A leucine on one strand of the target, the bacterial UPF0102 protein DespoDRAFT_02889, met its nanobody binder in two ways: its backbone paired with the binder's CDR3 loop, and its side chain offered a nonpolar surface for packing. All structures and binding outcomes described here were predicted by computation, and none was measured in an assay.

Target sequence: MSLGGIALGKKGERAARKLLLSRGYKILESNYSTPQFEIDIIARDVDTLCFIEVKTRTGVKKGLPREGVTTAKQKKIIMGAQYYLSLNKITNTRLRFDVVEVLYKDASHTACDITVIPNAFQGS

Starting nanobody: QVQLVESGGALVQPGGSLRLSCAASGFTSILNDMRWYRQAPGKEREWVAYIILFDGSTSYEDSVKGRFTISRDDARNTVYLQMNSLKPEDTAVYYCAKLYLDPEGYLKESWGQGTQVTVSS

The two are predicted to dock like this:
Amino acid sequence: MSLGGIALGKKGERAARKLLLSRGYKILESNYSTPQFEIDIIARDVDTLCFIEVKTRTGVKKGLPREGVTTAKQKKIIMGAQYYLSLNKITNTRLRFDVVEVLYKDASHTACDITVIPNAFQGS
Amino acid sequence: QVQLVESGGALVQPGGSLRLSCAASGFTSILNDMRWYRQAPGKEREWVAYIILFDGSTSYEDSVKGRFTISRDDARNTVYLQMNSLKPEDTAVYYCAKLYLDPEGYLKESWGQGTQVTVSS
Repeated sequence: MSLGGIALGKKGERAARKLLLSRGYKILESNYSTPQFEIDIIARDVDTLCFIEVKTRTGVKKGLPREGVTTAKQKKIIMGAQYYLSLNKITNTRLRFDVVEVLYKDASHTACDITVIPNAFQGS
Repeated sequence: QVQLVESGGALVQPGGSLRLSCAASGFTSILNDMRWYRQAPGKEREWVAYIILFDGSTSYEDSVKGRFTISRDDARNTVYLQMNSLKPEDTAVYYCAKLYLDPEGYLKESWGQGTQVTVSS
């Protein structure tokens, strides 16, 4: 990412949230974080509780959607999910770990393609 | 088959101590924690403490902070609740519970049968 990587990431997260809302998701948390972990979006897709990682890119590079979330990042997301579930005493619900890929076509960052990948990795 | 077995409940005097044990078996999920709940007669079940088995992080309900300590023995798949400075208000059936994610993506909570703790003079 360029010098504006934090700003681009936040822009991608806003785009992801707008798409999720338009598809009927209910956003519960944005940027849920502790010193050890961060989850970009926590949302409900009907009755499924989704822990969502947003990946933002510029340009087109074939194979990038299959790059996935690293094992280290998956562990952090899973740990954050456990803290959220325990703190809020959540039980008896379906869980899912999703990725939303936001691809800006060029450096102007004015147009993007957004792909939602449900069940991008398993918590078990 | 997920199974939880609590033990160690007893009658103790105020100010006394007890250690409860919760043995778990049949869990295969990486997404898991162990929780202690308690239920006094005529009251709703209330959360007491949890431990996240992944990194050992713990949290406690305010009324037990500093008196209760949750710990684990990973080799035995056992979690303990050390209860010190017991008060009559701690009288309850204590349950351990385990949160896990089943292969179909459903979050489940399994419960043990409970162990009675009575704090009385």

That leucine was target Leu95. Nearby, CDR1 and CDR2 lay against a target helix bearing Gln82, Tyr83 and Ser86. Numbering is sequential along each chain and follows no antibody scheme. Every substitution was in the binder, and each variant was built from and compared with the reference, the best design up to that point.

## Variant 1: Arg35 and Ile52

With Arg35 to Tyr and Ile52 to Val, the binder was predicted to bind less readily. Arg35 in CDR1 had only grazed target Leu85, Ser86, Lys89 and Ile90, while Ile52 in CDR2 had rested against target Gln82 and Tyr83. The variant could not be placed reliably, and neither substitution could be blamed alone. The starting design remained the reference.

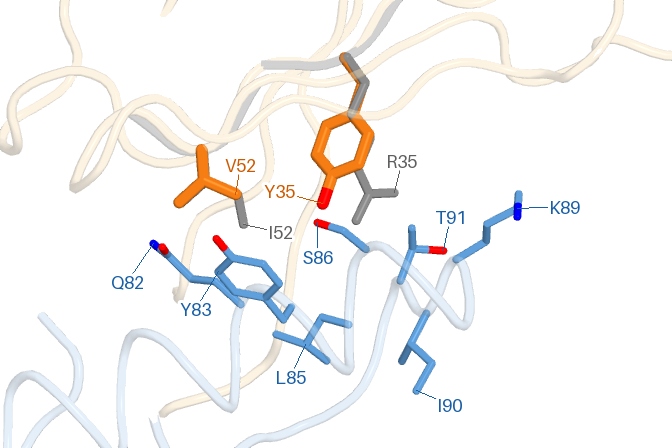
Arg35 to Tyr and Ile52 to Val, overlaid on the earlier pose near target Gln82, Tyr83 and Lys89, with old side chains gray, new ones orange and target residues blue. In every panel, a dashed line is a polar contact in that particular model; only those that persist from model to model count as bonds in the text.

## Variant 2: Ile30 and Tyr50

For the binder carrying Ile30 to Leu and Tyr50 to Met, predicted association was disfavored relative to the reference. Ile30 in CDR1 had contacted target Gly123, and Tyr50 in CDR2 had contacted target Ser86. Both replacements were hydrophobic but differently shaped, and no dependable structure emerged to show which mattered.

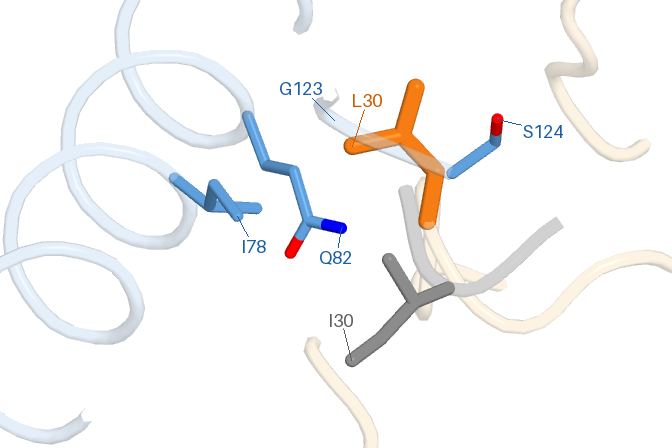
Ile30 to Leu beside target Ile78, Gln82, Gly123 and Ser124.

## Variant 3: Leu101

In terms of modelled binding, Leu101 to Phe made the binder inferior to the reference. This CDR3 leucine had packed against target Leu95. A rigid aromatic ring may have been too bulky there, although the variant's position was too uncertain to confirm it.

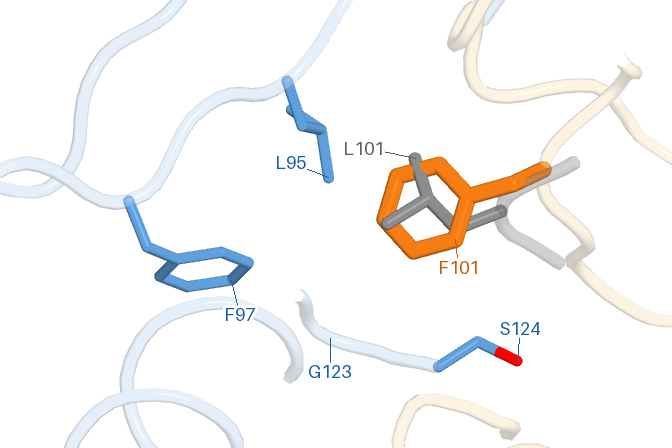
Leu101 to Phe near target Leu95 and Phe97.

## Variant 4: Gly105

With Gly105 to Gln, the binder was predicted to bind far more readily. The backbone hydrogen bond from this CDR3 position to target Leu95 persisted. The new side chain lay against target Gln122 and hydrogen-bonded to Ser124 and the Gly123 backbone in the same target tail. An amide can both donate and accept hydrogen bonds, which probably suited this polar stretch.

Elsewhere, binder Arg35 engaged target Lys89 and Ile90, and binder Tyr50 reached target Leu87. This variant became the reference.

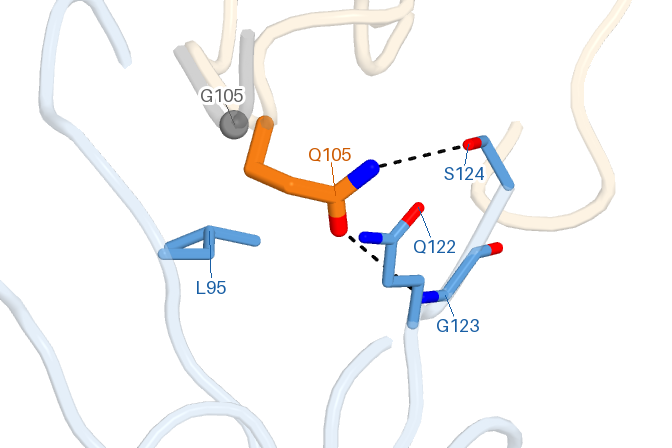
Gly105 to Gln with target Leu95, Gln122, Gly123 and Ser124.

## Variant 5: Asn32 and Lys108

For the binder carrying Asn32 to Ser and Lys108 to Thr, computed association was favored over the reference. Position 32 in CDR1 kept its backbone hydrogen bond to target Gln82, while position 108 in CDR3 brushed target Asn92 as well as Thr91. Binder Asp33 gained a hydrogen bond to target Gln82, and binder Ile30 left target Ile78. The credit could not be divided, and both substitutions were carried forward.

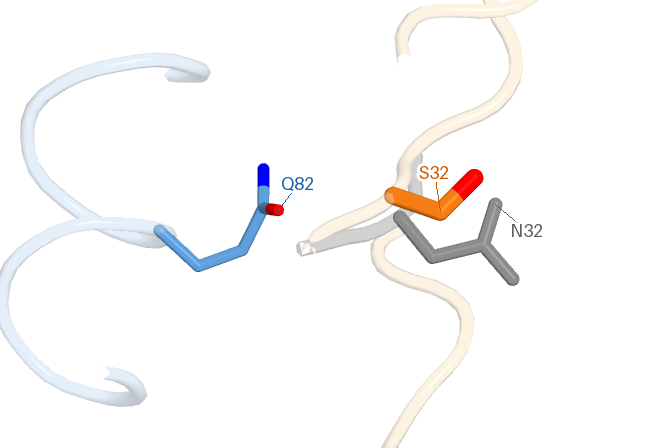
Asn32 to Ser beside target Gln82.

## Variant 6: Tyr106

In predicted binding, Tyr106 to Glu left the binder far inferior to the reference. This CDR3 tyrosine had lain along target Asn92, Thr93 and Arg94, hydrogen-bonding to the Asn92 backbone. Glutamate might seem a natural partner for the arginine, but no reliable pose emerged, suggesting that charge could not replace the ring's broad surface.

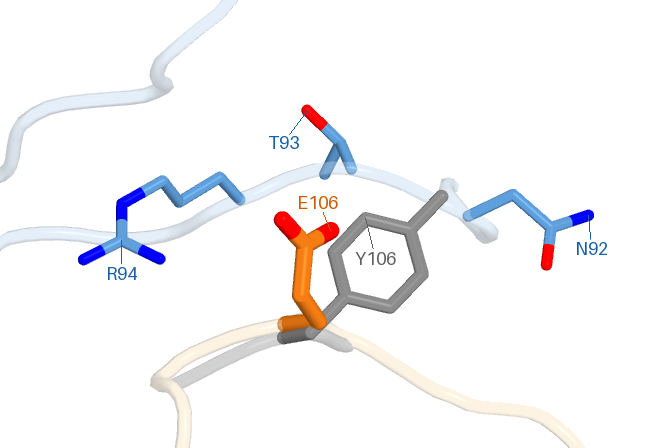
Tyr106 to Glu against target Asn92, Thr93 and Arg94.

## Variant 7: Phe54

With Phe54 to Arg, the binder was expected to bind about as before. The CDR2 ring had touched target Phe37, Met79, Gln82 and Tyr83, whereas arginine retained only Met79. Binder Asp55 picked up contact with that methionine, and binder Asp33 lost its bond to target Gln82. The ring's wider contacts seemed dispensable, but the reference stayed unchanged.

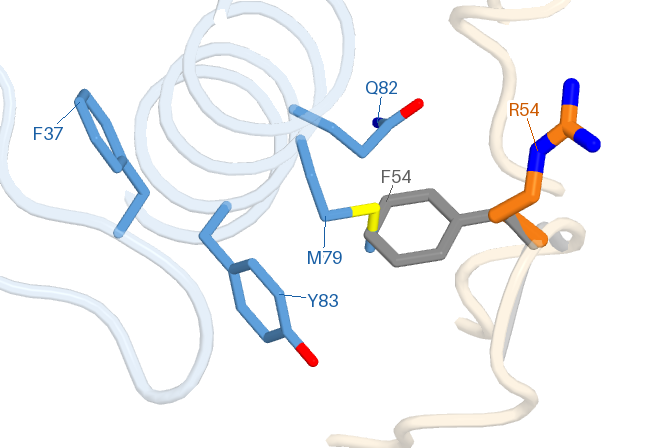
Phe54 to Arg among target Phe37, Met79, Gln82 and Tyr83.

## Variant 8: Tyr106 and Thr108

For the binder carrying Tyr106 to Gln and Thr108 to Leu, modelled association was disfavored. Glutamine kept only the packing against target Thr93, leucine merely skimmed target Asn92, and binder Phe54 parted from target Phe37. Reduced coverage of the strand was a plausible cause, though the paired substitutions left that unresolved.

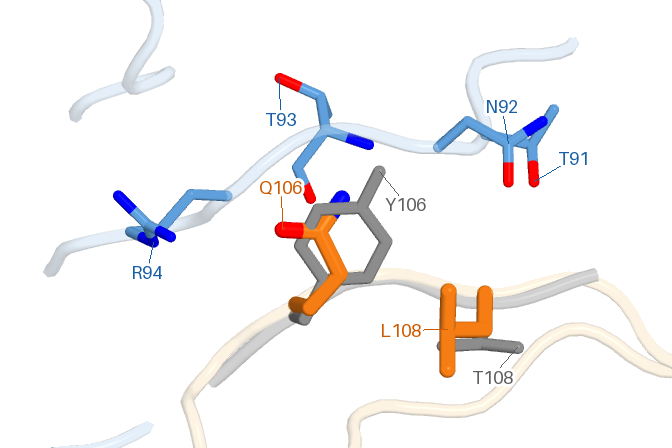
Tyr106 to Gln and Thr108 to Leu along target Thr91 through Arg94.

## Variant 9: Leu101

As a predicted binder, the Leu101 to Thr variant was inferior to the reference. Leucine had contacted target Leu95, Gly123 and Ser124, but threonine scarcely reached Leu95. Among other shifts, binder Gln105 lost its bond to target Ser124, and binder Leu31 traded target Leu85 for Phe97. Together with the phenylalanine result, this suggested a preference for a medium-sized aliphatic side chain.

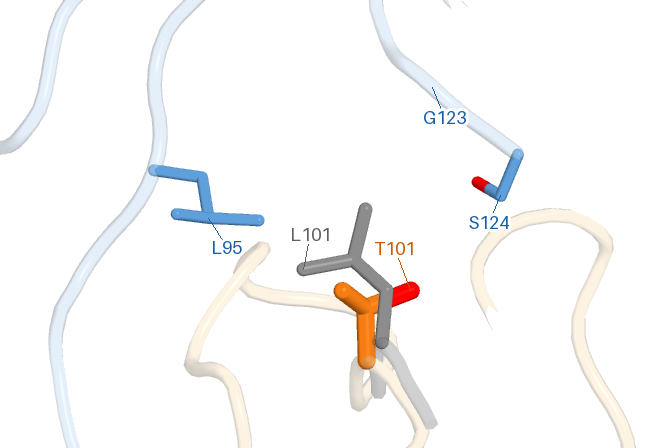
Leu101 to Thr near target Leu95, Gly123 and Ser124.

## Variant 10: Tyr50

After Tyr50 to Val, the binder was predicted to bind about as readily as before. Packing against target Ser86 and Leu87 dwindled to a light touch on Ser86, and binder Asp33 lost its bond to target Gln82. These contacts apparently contributed little. Valine was not adopted.

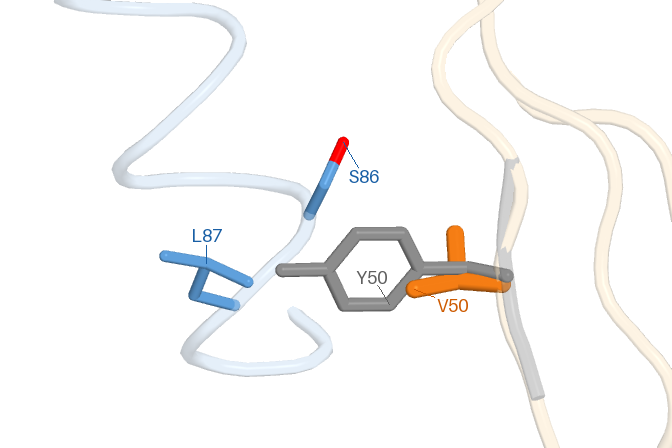
Tyr50 to Val beside target Ser86 and Leu87.

## Variant 11: Ser32

For the binder carrying Ser32 to Gly, computed association was on par with the reference. The hydrogen bond to target Gln82 came from the backbone and survived removal of the side chain, which probably explained the tolerance. Binder Asp33 again lost its own bond to that glutamine. The reference kept serine.

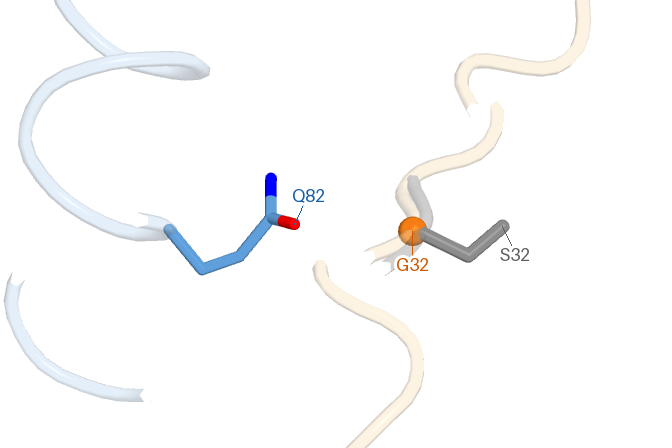
Ser32 to Gly beside target Gln82.

## Variant 12: Glu104

In terms of expected binding, Glu104 to Gln left the binder level with the reference. Both residues hydrogen-bonded to target Arg94 through the CDR3 backbone, so the negative charge seemed unimportant despite the nearby arginine. Glutamate was retained.

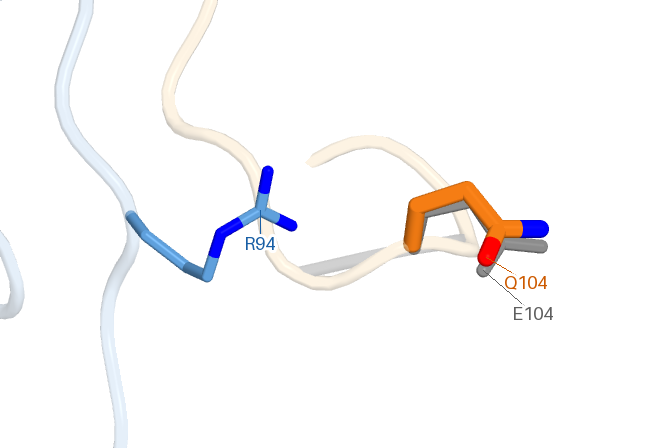
Glu104 to Gln next to target Arg94.

## Variant 13: Asp102

With Asp102 to Thr, the binder was predicted to bind more readily. Either residue at this CDR3 position only grazed target Ser124, so direct contacts did not explain the gain. Binder Thr108 acquired a hydrogen bond to target Asn92, perhaps because the loop settled differently. This variant became the reference.

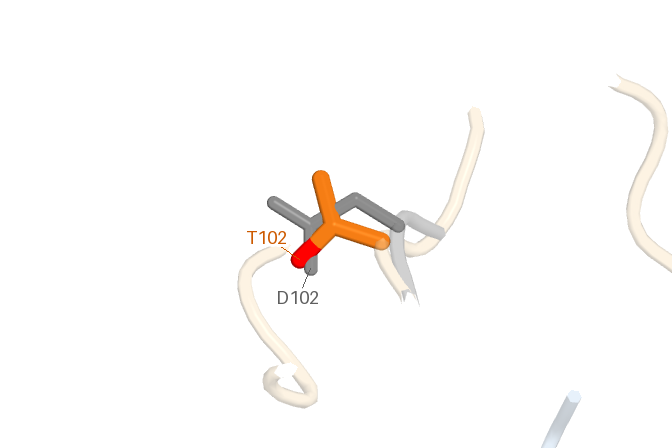
Asp102 to Thr, with no target residue close enough to draw.

## Variant 14: Gln105

For the binder carrying Gln105 to Arg, modelled association roughly matched the reference. Arginine preserved the backbone pairing with target Leu95 but exchanged the tail contacts for a hydrogen bond to target Asn119. Binder Ile30 and Leu31 gained packing, while binder Leu107 left target Thr91. Another long polar side chain could apparently compensate, but glutamine stayed.

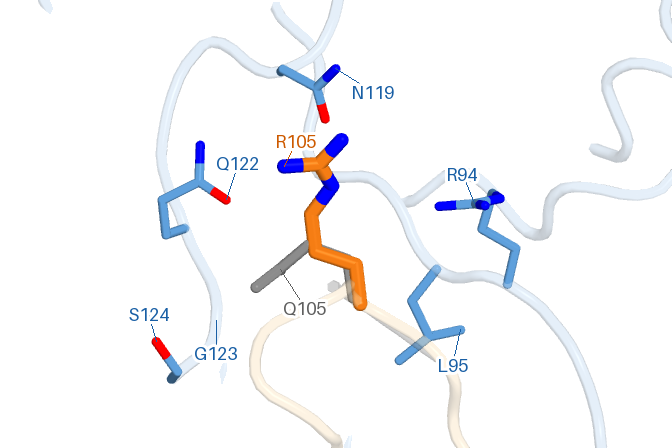
Gln105 to Arg with target Leu95, Asn119 and Gln122 through Ser124.

## Variant 15: Gln105 and Tyr106

In computed binding, Gln105 to Thr with Tyr106 to Glu made the binder far inferior to the reference. The original pair had held the target's tail and strand, and their replacements yielded no trustworthy placement. Glu106 alone had already been very costly, so the effect of threonine remained unknown.

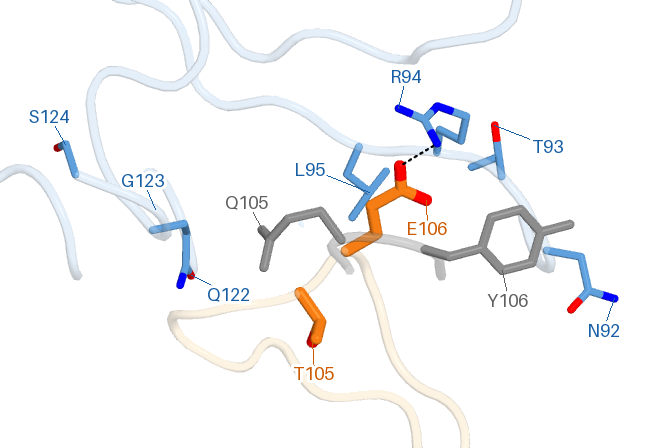
Gln105 to Thr and Tyr106 to Glu near target Asn92 through Leu95 and Gln122 through Ser124.

## Variant 16: Ser29 and Leu107

Given Ser29 to Tyr and Leu107 to Val, the binder was predicted to bind far less readily. Position 29 in CDR1 only brushed target Ser124 either way. Leu107 in CDR3 had nestled among target Leu85, Ile90, Thr91, Thr93 and Leu95. The shorter valine kept the backbone bonds to target Asn92 and Thr93 but packed only against Leu95, and binder Leu31 also lost target Leu85. An underfilled pocket was the likelier cause, though valine was never tried alone.

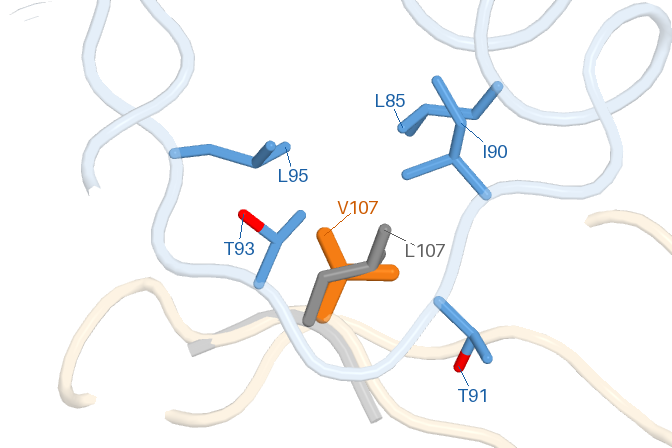
Leu107 to Val among target Leu85, Ile90, Thr91, Thr93 and Leu95.

## Variant 17: Thr102

For the binder carrying Thr102 to Tyr, predicted association was strongly disfavored. Threonine had lightly touched target Ser124, whereas tyrosine found no stable partner. Binder Gln105 traded its bond to target Gly123 for one to Asn119, binder Leu107 left target Thr91, and binder Thr108 lost its bond to target Asn92. These scattered changes suggested that the bulky ring disturbed the loop's shape.

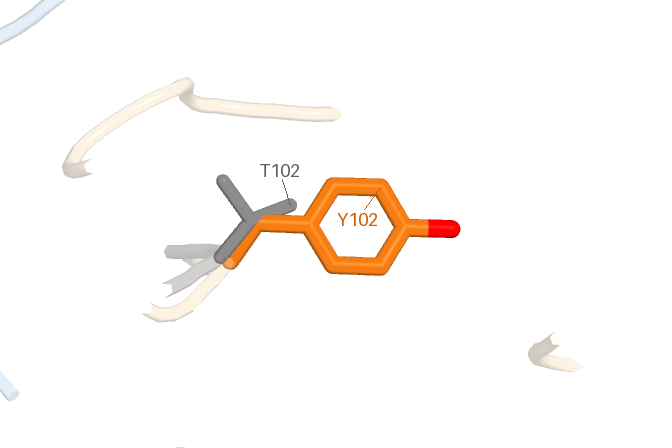
Thr102 to Tyr, with no target residue near enough to show.

## Variant 18: Tyr106

In terms of modelled binding, Tyr106 to Ser made the binder far inferior to the reference. Serine hardly reached target Thr93 and Arg94, and binder positions 106 and 108 both lost their hydrogen bonds to target Asn92. A small hydroxyl-bearing side chain apparently could not stand in for a ring spanning the strand.

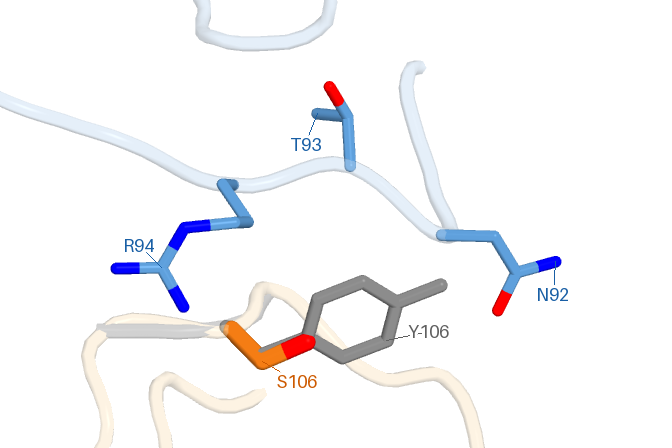
Tyr106 to Ser against target Asn92, Thr93 and Arg94.

## The resulting design

Variant 13 was the best overall, combining Asn32 to Ser, Asp102 to Thr, Gly105 to Gln and Lys108 to Thr. Its predicted binding was far better than the starting design's, and its interface was modelled with confidence.

Final sequence: QVQLVESGGALVQPGGSLRLSCAASGFTSILSDMRWYRQAPGKEREWVAYIILFDGSTSYEDSVKGRFTISRDDARNTVYLQMNSLKPEDTAVYYCAKLYLTPEQYLTESWGQGTQVTVSS

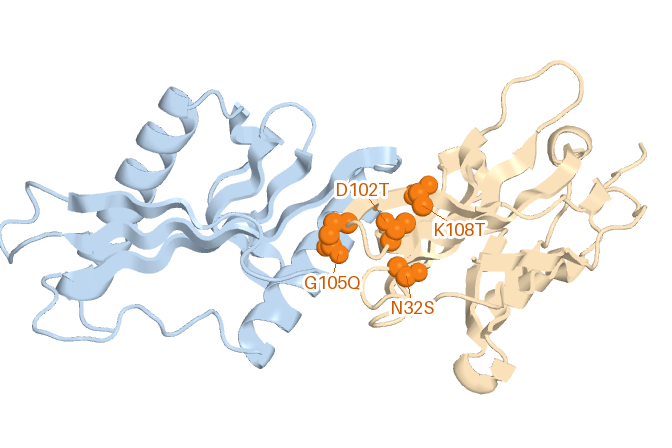
The whole final complex, with the target pale blue, the binder pale orange and side chains differing from the start as orange spheres.

The predictions favored a CDR3 that paired its backbone with target Asn92 through Leu95 and added well-fitted side chains. On the binder, that meant a medium-sized aliphatic residue at 101, a long polar one such as glutamine or arginine at 105, tyrosine at 106 and probably leucine at 107. Threonine was preferred at 102, possibly for its effect on loop shape.

Binder positions 32, 50 and 54, facing the target helix, each tolerated a quite different side chain, and 104 did not need its charge. The predictions argued against bulky rings at 101 or 102, shorter side chains at 101 and probably 107, glycine at 105, and giving up the aromatic ring at 106.